# Fitting a nanobody to a cold-shock protein

The target is a cold-shock protein, from a family known for binding single-stranded nucleic acids. The site is a sheet of exposed aromatic side chains bordered by charged loops.

Target sequence: MTQHGIVKFFNTEKGYGFIKPDDGGRDIFVHVTAVSRAGLPSLDQGQKVAFEIEPDKKGKGPKAVNLVVLPGA

Starting nanobody: QVQLQESGGGLVQPGGSLRLSCTASESDPDLAIMGWYRQISGKERELVARIDIDNGSTDYSDSVKGRFTITRDNTKNTVYLQMNSLKRGDTAVYYCNAQLVNRRYDPDIWGQGTQVTVSS

Here is the predicted structure of the unmutated complex.
Amino acid sequence: MTQHGIVKFFNTEKGYGFIKPDDGGRDIFVHVTAVSRAGLPSLDQGQKVAFEIEPDKKGKGPKAVNLVVLPGA
Amino acid sequence: QVQLQESGGGLVQPGGSLRLSCTASESDPDLAIMGWYRQISGKERELVARIDIDNGSTDYSDSVKGRFTITRDNTKNTVYLQMNSLKRGDTAVYYCNAQLVNRRYDPDIWGQGTQVTVSS
Repeated sequence: MTQHGIVKFFNTEKGYGFIKPDDGGRDIFVHVTAVSRAGLPSLDQGQKVAFEIEPDKKGKGPKAVNLVVLPGA
Repeated sequence: QVQLQESGGGLVQPGGSLRLSCTASESDPDLAIMGWYRQISGKERELVARIDIDNGSTDYSDSVKGRFTITRDNTKNTVYLQMNSLKRGDTAVYYCNAQLVNRRYDPDIWGQGTQVTVSS
């Protein structure tokens, strides 16, 4: 199920960030490996993205996979 | 090895306040996110609040927005959860959580848990 959101921040030194979902709810963790798999060198605050949620166990939160940066049009 | 020490739980009446503290045993350059999860009896552990250690960005569950505030003191390796306007539904074991992240994924670190009981 594809979701949309906006990159809240991405810490390039530590290789992670969070996406604020358009629909509300918890911010979604994104690891640099998912960014690399999407063919991207990094993410920037404010970028619009499409992604899918992979549930994570142990009470953490879901994480973003299948990431795509969306154009402004 | 980072370990977490929690404090501040207890018994409080509805409408009351508590402040939880969680201190990391040492500074770690990979320590990125600290926060609180809770386990209500009979339910799965859920996120309550978390804070990014580097930039101070926060995220709260909808059930606590406007009532709970997470803050950090990086000089003491400590995060705080101010819990106001407590409700009976907030009764749970609260666990401190820390994520050590780098360009490789590391497992989370958990505290032992502290009981918060809201009862009249």

All structures and binding effects described here are computed predictions, and none has been measured. Numbering is sequential along each chain and follows no antibody scheme.

In the starting design, which is the first lead, CDR1 lies against the target's Lys14, Tyr16 and Phe18. CDR2 reaches from Phe9 to Arg26 and Asp27, and CDR3 touches Lys14, Tyr16 and Lys60. Each step makes one edit to the current lead.

## CDR1 and CDR2 over the aromatic face

The first step puts leucine in place of Ala32 in CDR1 and is predicted to impair binding severely. The alanine rests against the target's Tyr16, whereas the leucine variant has no reliable placement on the target. There may be room for little more than a methyl group here, and alanine stays.

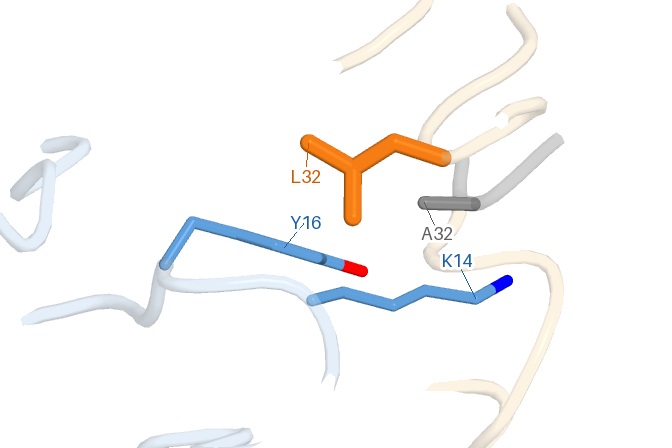
Leucine (orange) in place of Ala32 (gray), with the target's Lys14 and Tyr16 in blue. The close-ups each come from a single predicted structure, whose polar contacts are dashed; the text follows the consensus of the predictions, so the two can differ.

With histidine in place of Arg50 in CDR2, the nanobody is predicted to bind worse. Histidine still meets the target's Phe18 but loses arginine's hydrogen bond to the Asp27 backbone, probably for lack of reach. The target's Arg26 also loses its salt bridges to the binder's Asp59 and Asp62 and its hydrogen bond to the Tyr60 backbone. The edit is dropped.

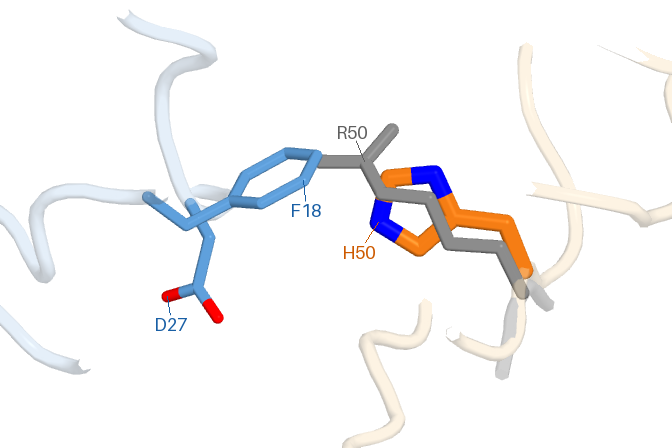
Histidine in place of Arg50, with the target's Phe18 and Asp27.

Aspartate in place of Pro29 in CDR1 is predicted to destabilize the complex greatly. Proline hydrogen-bonds through its backbone to the target's Lys14. An acid might seem a good partner for that lysine, but the variant settles into no clear binding mode and is set aside.

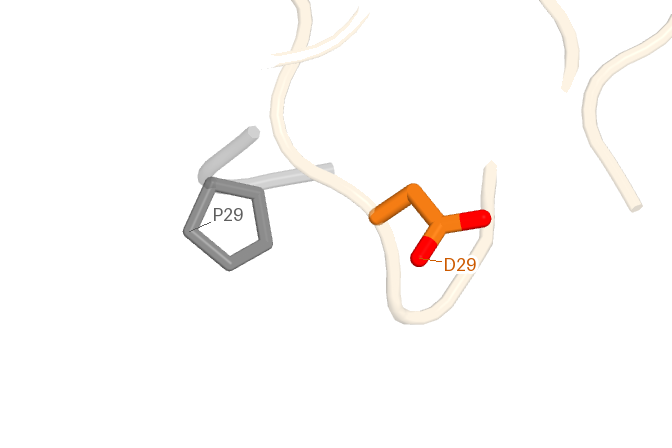
Aspartate in place of Pro29, overlaid on the current lead's pose, with no target residue close enough to draw.

Arginine in place of Pro29 is also predicted to diminish binding sharply, leaving the orientation uncertain. Since opposite charges fare alike, the likely loss is proline's ring, which may hold the backbone in position for the target's Lys14. Proline is retained.

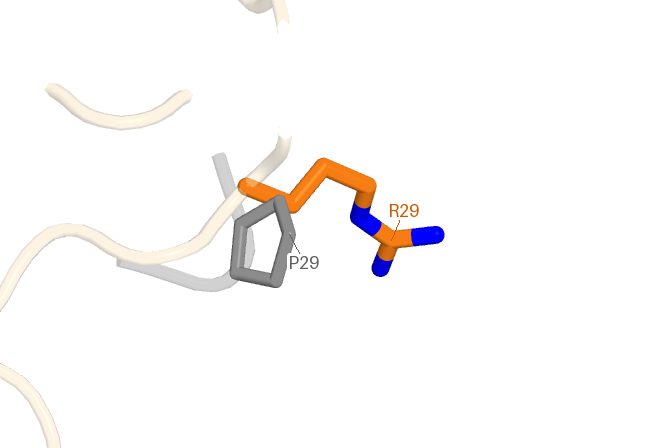
Arginine in place of Pro29, with no target residue near enough to show.

Tyrosine in place of Ala32 is predicted to impair binding heavily. Alanine's fit against the target's Tyr16 gives way to a poorly defined complex. With aliphatic and aromatic replacements both rejected, size looks like the constraint.

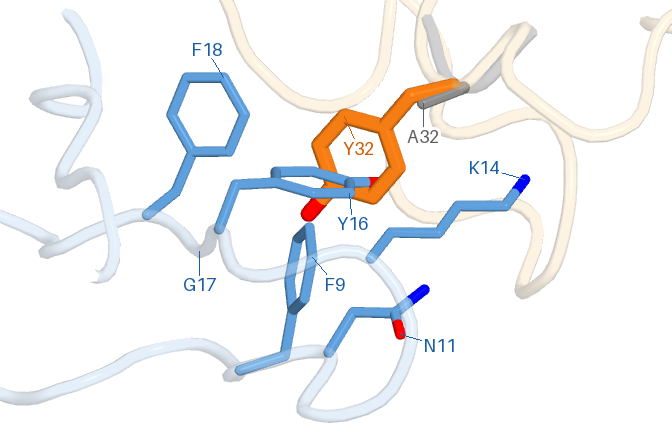
Tyrosine in place of Ala32, overlaid on the current lead's pose, with target residues including Phe9, Tyr16 and Phe18.

## CDR3 beside the target's His31

With tyrosine in place of Arg103, the design is predicted to bind far worse. The arginine only grazes the target's His31 and Val32, yet the variant cannot be placed with confidence. Those faint contacts do not explain the loss, and the starting design remains the current lead.

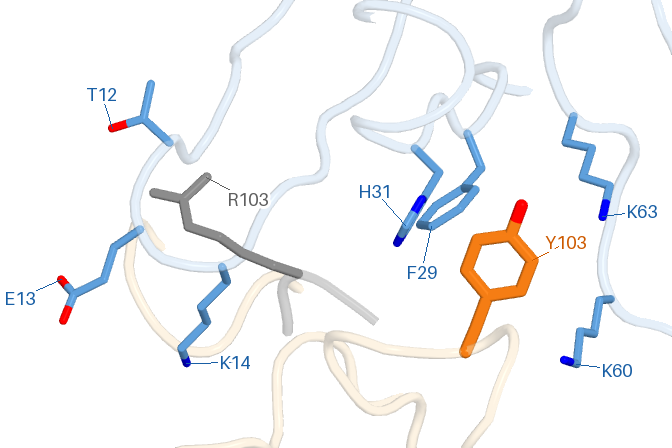
Tyrosine in place of Arg103, overlaid on the current lead's pose, with target residues including Glu13, Lys14 and His31.

Threonine in place of Asn102 is predicted to improve binding. Asparagine scarcely reaches the target's His31, while threonine hydrogen-bonds to it through the backbone. The binder's Arg103 now rests on the target's Val32, its Asp106 meets Phe29, and its Ser57 hydrogen-bonds to Lys8. Threonine's branched side chain may steer CDR3 into a better-fitting shape.

The links to the target's Arg26 that vanish with histidine at position 50 vanish here too, so they appear dispensable. This design becomes the current lead.

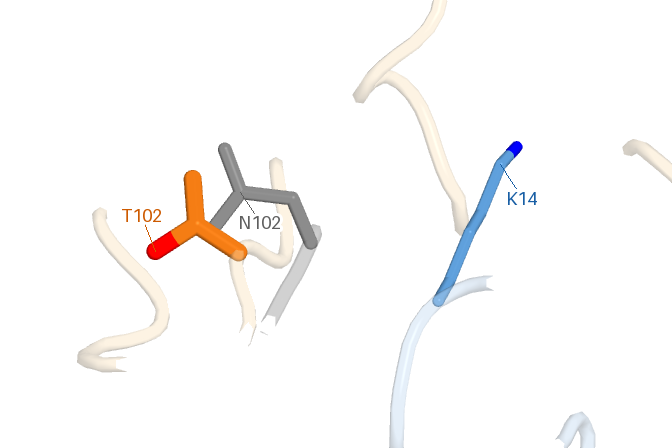
Threonine in place of Asn102, with the target's Lys14.

Isoleucine in place of Tyr105 is predicted to destabilize the complex markedly. Tyrosine only brushes the target's His31, and isoleucine sits against both Phe29 and His31. However, the binder's Arg103 loses its hold on the target's Thr12 backbone and Val32, and Ser57 loses its bond to Lys8. The local gain seems to cost more elsewhere, so tyrosine stays.

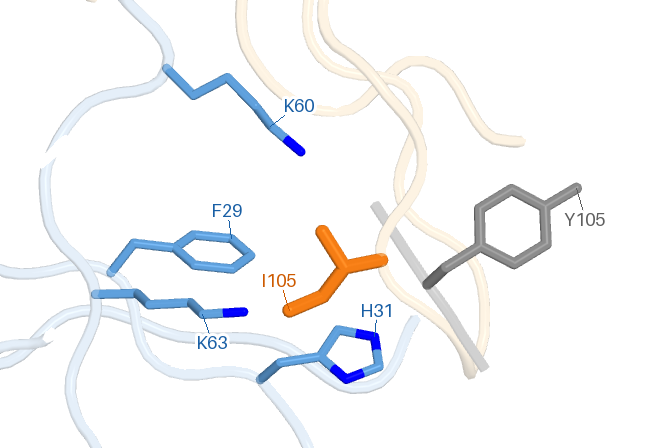
Isoleucine in place of Tyr105, with the target's Phe29, His31, Lys60 and Lys63.

## The target's central rings and Asp27 loop

Lysine in place of Arg50 is predicted to diminish binding greatly, and no dependable arrangement emerges. Lysine keeps the charge but lacks the flat guanidinium group. Taken with the histidine result, this suggests that arginine's shape and reach let it both cover the target's Phe18 and bond to the Asp27 backbone. Arginine is kept.

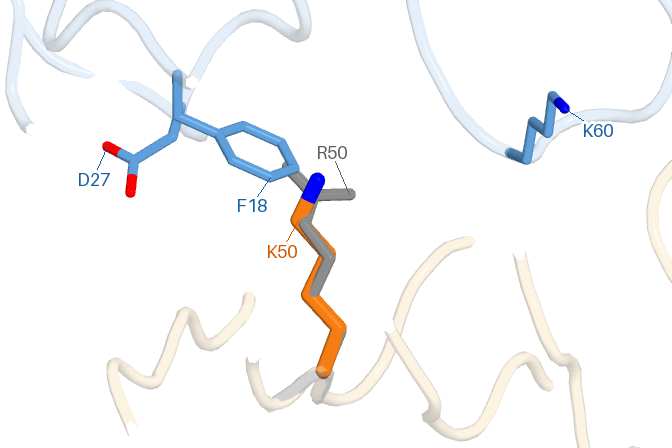
Lysine in place of Arg50, overlaid on the current lead's pose, with the target's Phe18, Asp27 and Lys60.

The next step, asparagine in place of Ile33 in CDR1, is predicted to impair binding severely. Isoleucine nestles among the target's Tyr16, Phe18 and Phe29, while the asparagine variant finds no convincing fit and is discarded. A polar amide probably gains too little among these rings to pay for shedding its water.

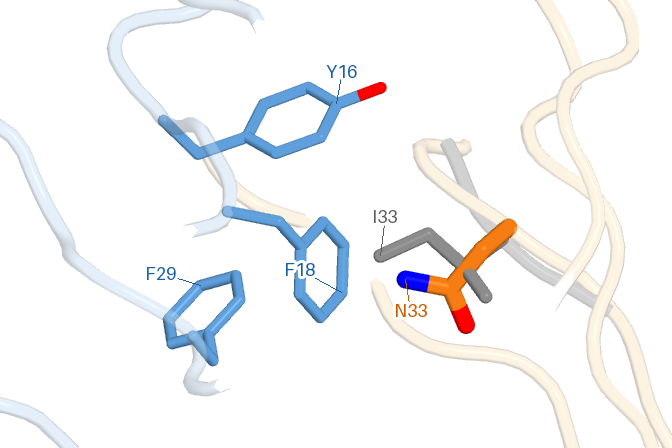
Asparagine in place of Ile33, overlaid on the current lead's pose, with the target's Tyr16, Phe18 and Phe29.

With asparagine in place of Asp59 in CDR2, the nanobody is predicted to bind much worse. The aspartate lies against the target's Arg26 and Asp27 and hydrogen-bonds to the Asp27 backbone, despite their like charges. Neutralizing it might be expected to ease repulsion, but the binding mode becomes uncertain. The carboxylate, which stays, may be valuable as a strong hydrogen-bond acceptor near Arg26.

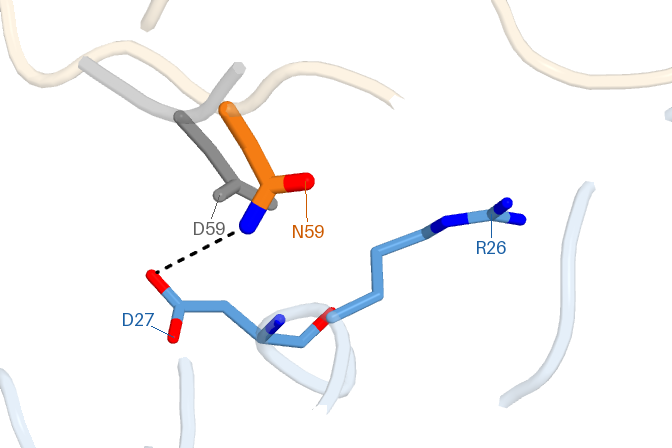
Asparagine in place of Asp59, with the target's Arg26 and Asp27.

## The middle of CDR3

Aspartate in place of Arg104 is predicted to destabilize the complex strongly. Arginine makes only glancing contact with the target's His31, and the variant has no trustworthy placement. The contacts offer no explanation, and the edit is dropped.

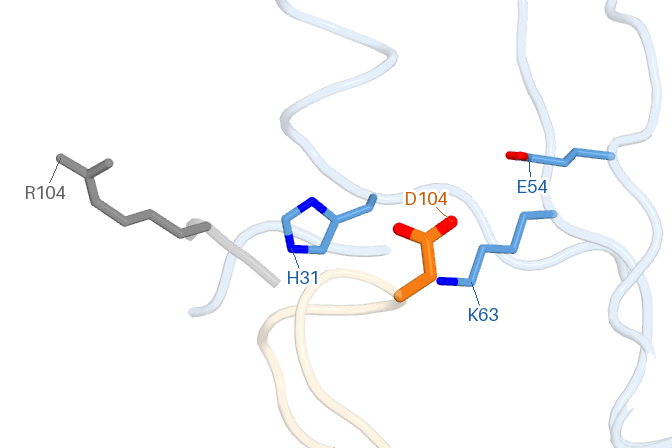
Aspartate in place of Arg104, overlaid on the current lead's pose, with the target's His31, Glu54 and Lys63.

Aspartate in place of Thr102 is predicted to diminish binding steeply. Threonine's backbone bond to the target's His31 gives way to an ill-defined complex. Aspartate, like the original asparagine, lacks a branch at the beta carbon, which fits the idea that threonine shapes the loop. Threonine remains.

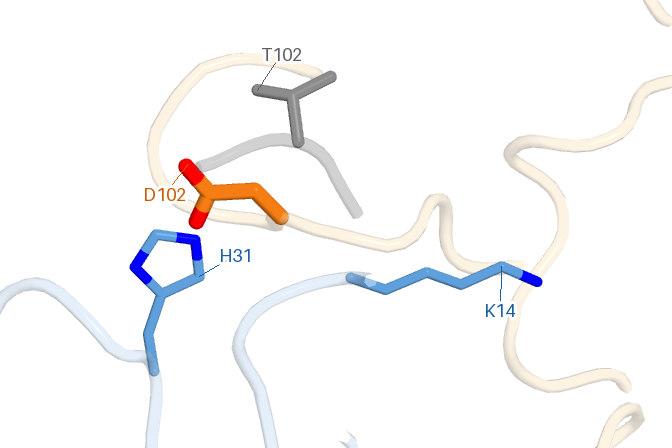
Aspartate in place of Thr102, overlaid on the current lead's pose, with the target's Lys14 and His31.

## The aromatic face and its charged rim

Glutamate in place of Asp52 in CDR2 is predicted to impair binding greatly. Aspartate lies on the target's Phe9 and hydrogen-bonds to Tyr16, whereas glutamate touches both rings but loses the bond. The extra methylene probably carries the carboxylate out of position, and the shorter acid is kept.

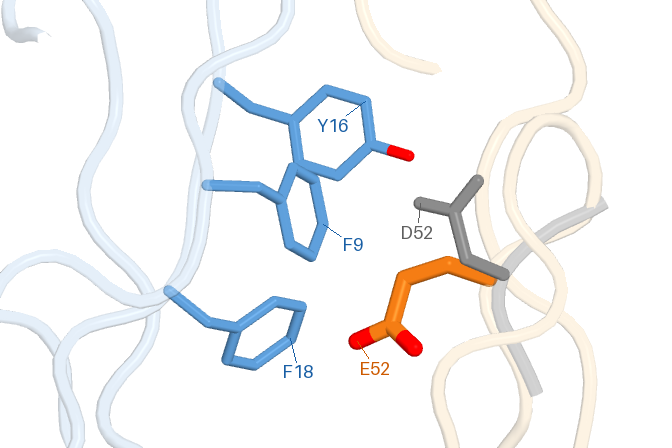
Glutamate in place of Asp52, with the target's Phe9, Tyr16 and Phe18.

Aspartate in place of Pro107 in CDR3 is predicted to boost binding. Proline has no lasting contact with the target, while aspartate forms a salt bridge with Lys58 in its lysine-rich loop. The binder's Arg103 also settles against the target's Lys14, with a hydrogen bond between their backbones. These gains seem to outweigh the binder's Asp108 coming near the target's Asp56. The edit joins Thr102 in the current lead.

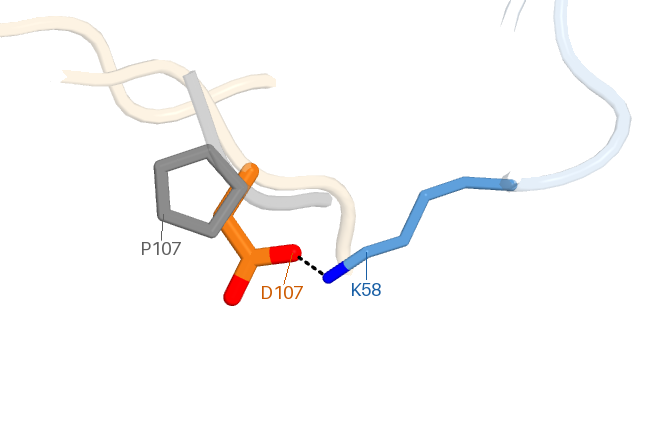
Aspartate in place of Pro107, with the target's Lys58.

With tyrosine in place of Ile33, the design is predicted to bind far worse. Isoleucine fits against the target's Tyr16, Phe18 and Phe29, but the variant has no well-defined seat and is rejected. Alongside the asparagine result, this points to a need for a compact, nonpolar side chain.

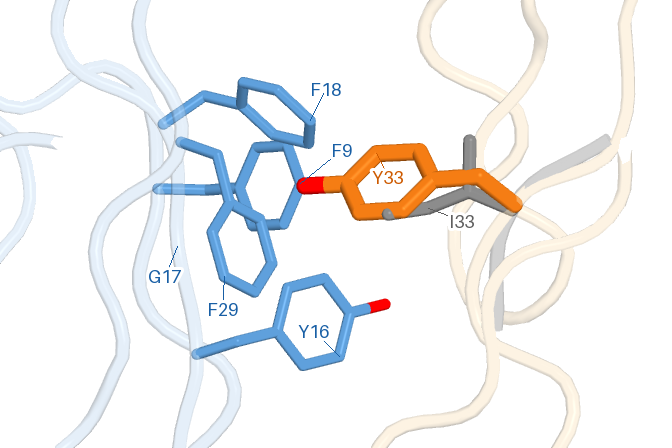
Tyrosine in place of Ile33, overlaid on the current lead's pose, with target residues including Tyr16, Phe18 and Phe29.

Lysine in place of Asp59 is predicted to destabilize the complex severely, leaving its geometry in doubt. Lysine's side chain cannot accept a hydrogen bond from the target's Asp27 backbone and would bring positive charge toward Arg26. Both replacements at this position suggest that the acid matters, and it stays.

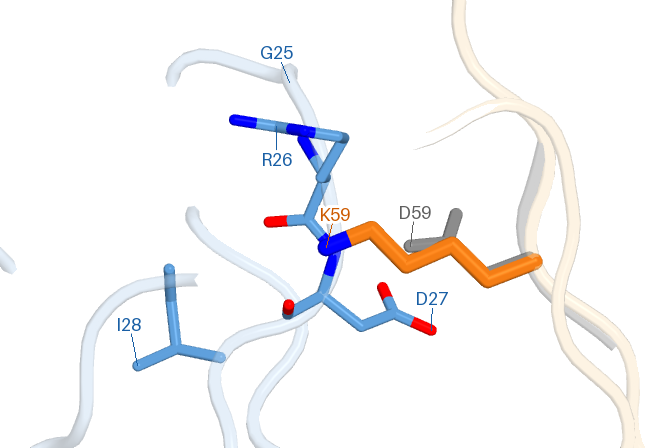
Lysine in place of Asp59, overlaid on the current lead's pose, with target residues including Arg26 and Asp27.

## The whole interface

The best design carries threonine in place of Asn102 and aspartate in place of Pro107, and is predicted to bind far better than the starting nanobody, with a confidently modelled interface.

Final sequence: QVQLQESGGGLVQPGGSLRLSCTASESDPDLAIMGWYRQISGKERELVARIDIDNGSTDYSDSVKGRFTITRDNTKNTVYLQMNSLKRGDTAVYYCNAQLVTRRYDDDIWGQGTQVTVSS

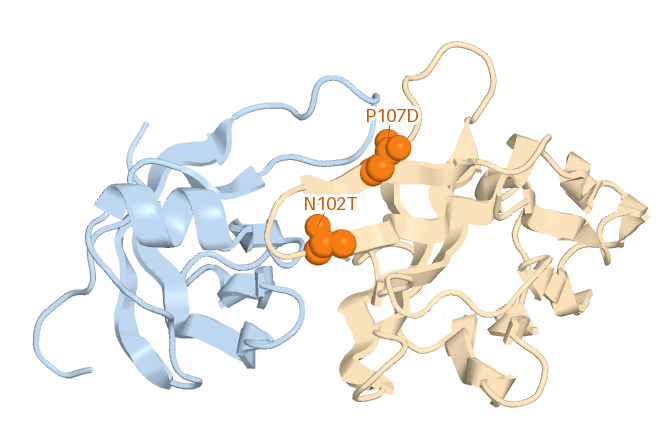
The final complex, with the target pale blue, the binder pale orange, and the binder's Thr102 and Asp107 side chains as orange spheres.

Over the target's aromatic face, the predictions favor closely fitted binder side chains: a small Ala32, a compact hydrophobic Ile33, Arg50 across Phe18, and the short acid Asp52 bonded to Tyr16. Around the rim, they favor a rigid Pro29 near the target's Lys14, an acidic Asp59 beside Arg26, and a branched Thr102 at His31. The binder's Asp106, Asp107 and Asp108 complete the fit by pairing with the target's Lys63, Lys58 and Lys60, respectively.

The predictions disfavor added bulk at binder position 32, polar or large residues at 33, and even conservative swaps at 50, 52 and 59. They also favor keeping Arg103, Arg104 and Tyr105, however light their contacts may look. Added negative charge is predicted to help where it meets the target's lysine-rich loop, and to hurt at binder positions 102 and 104.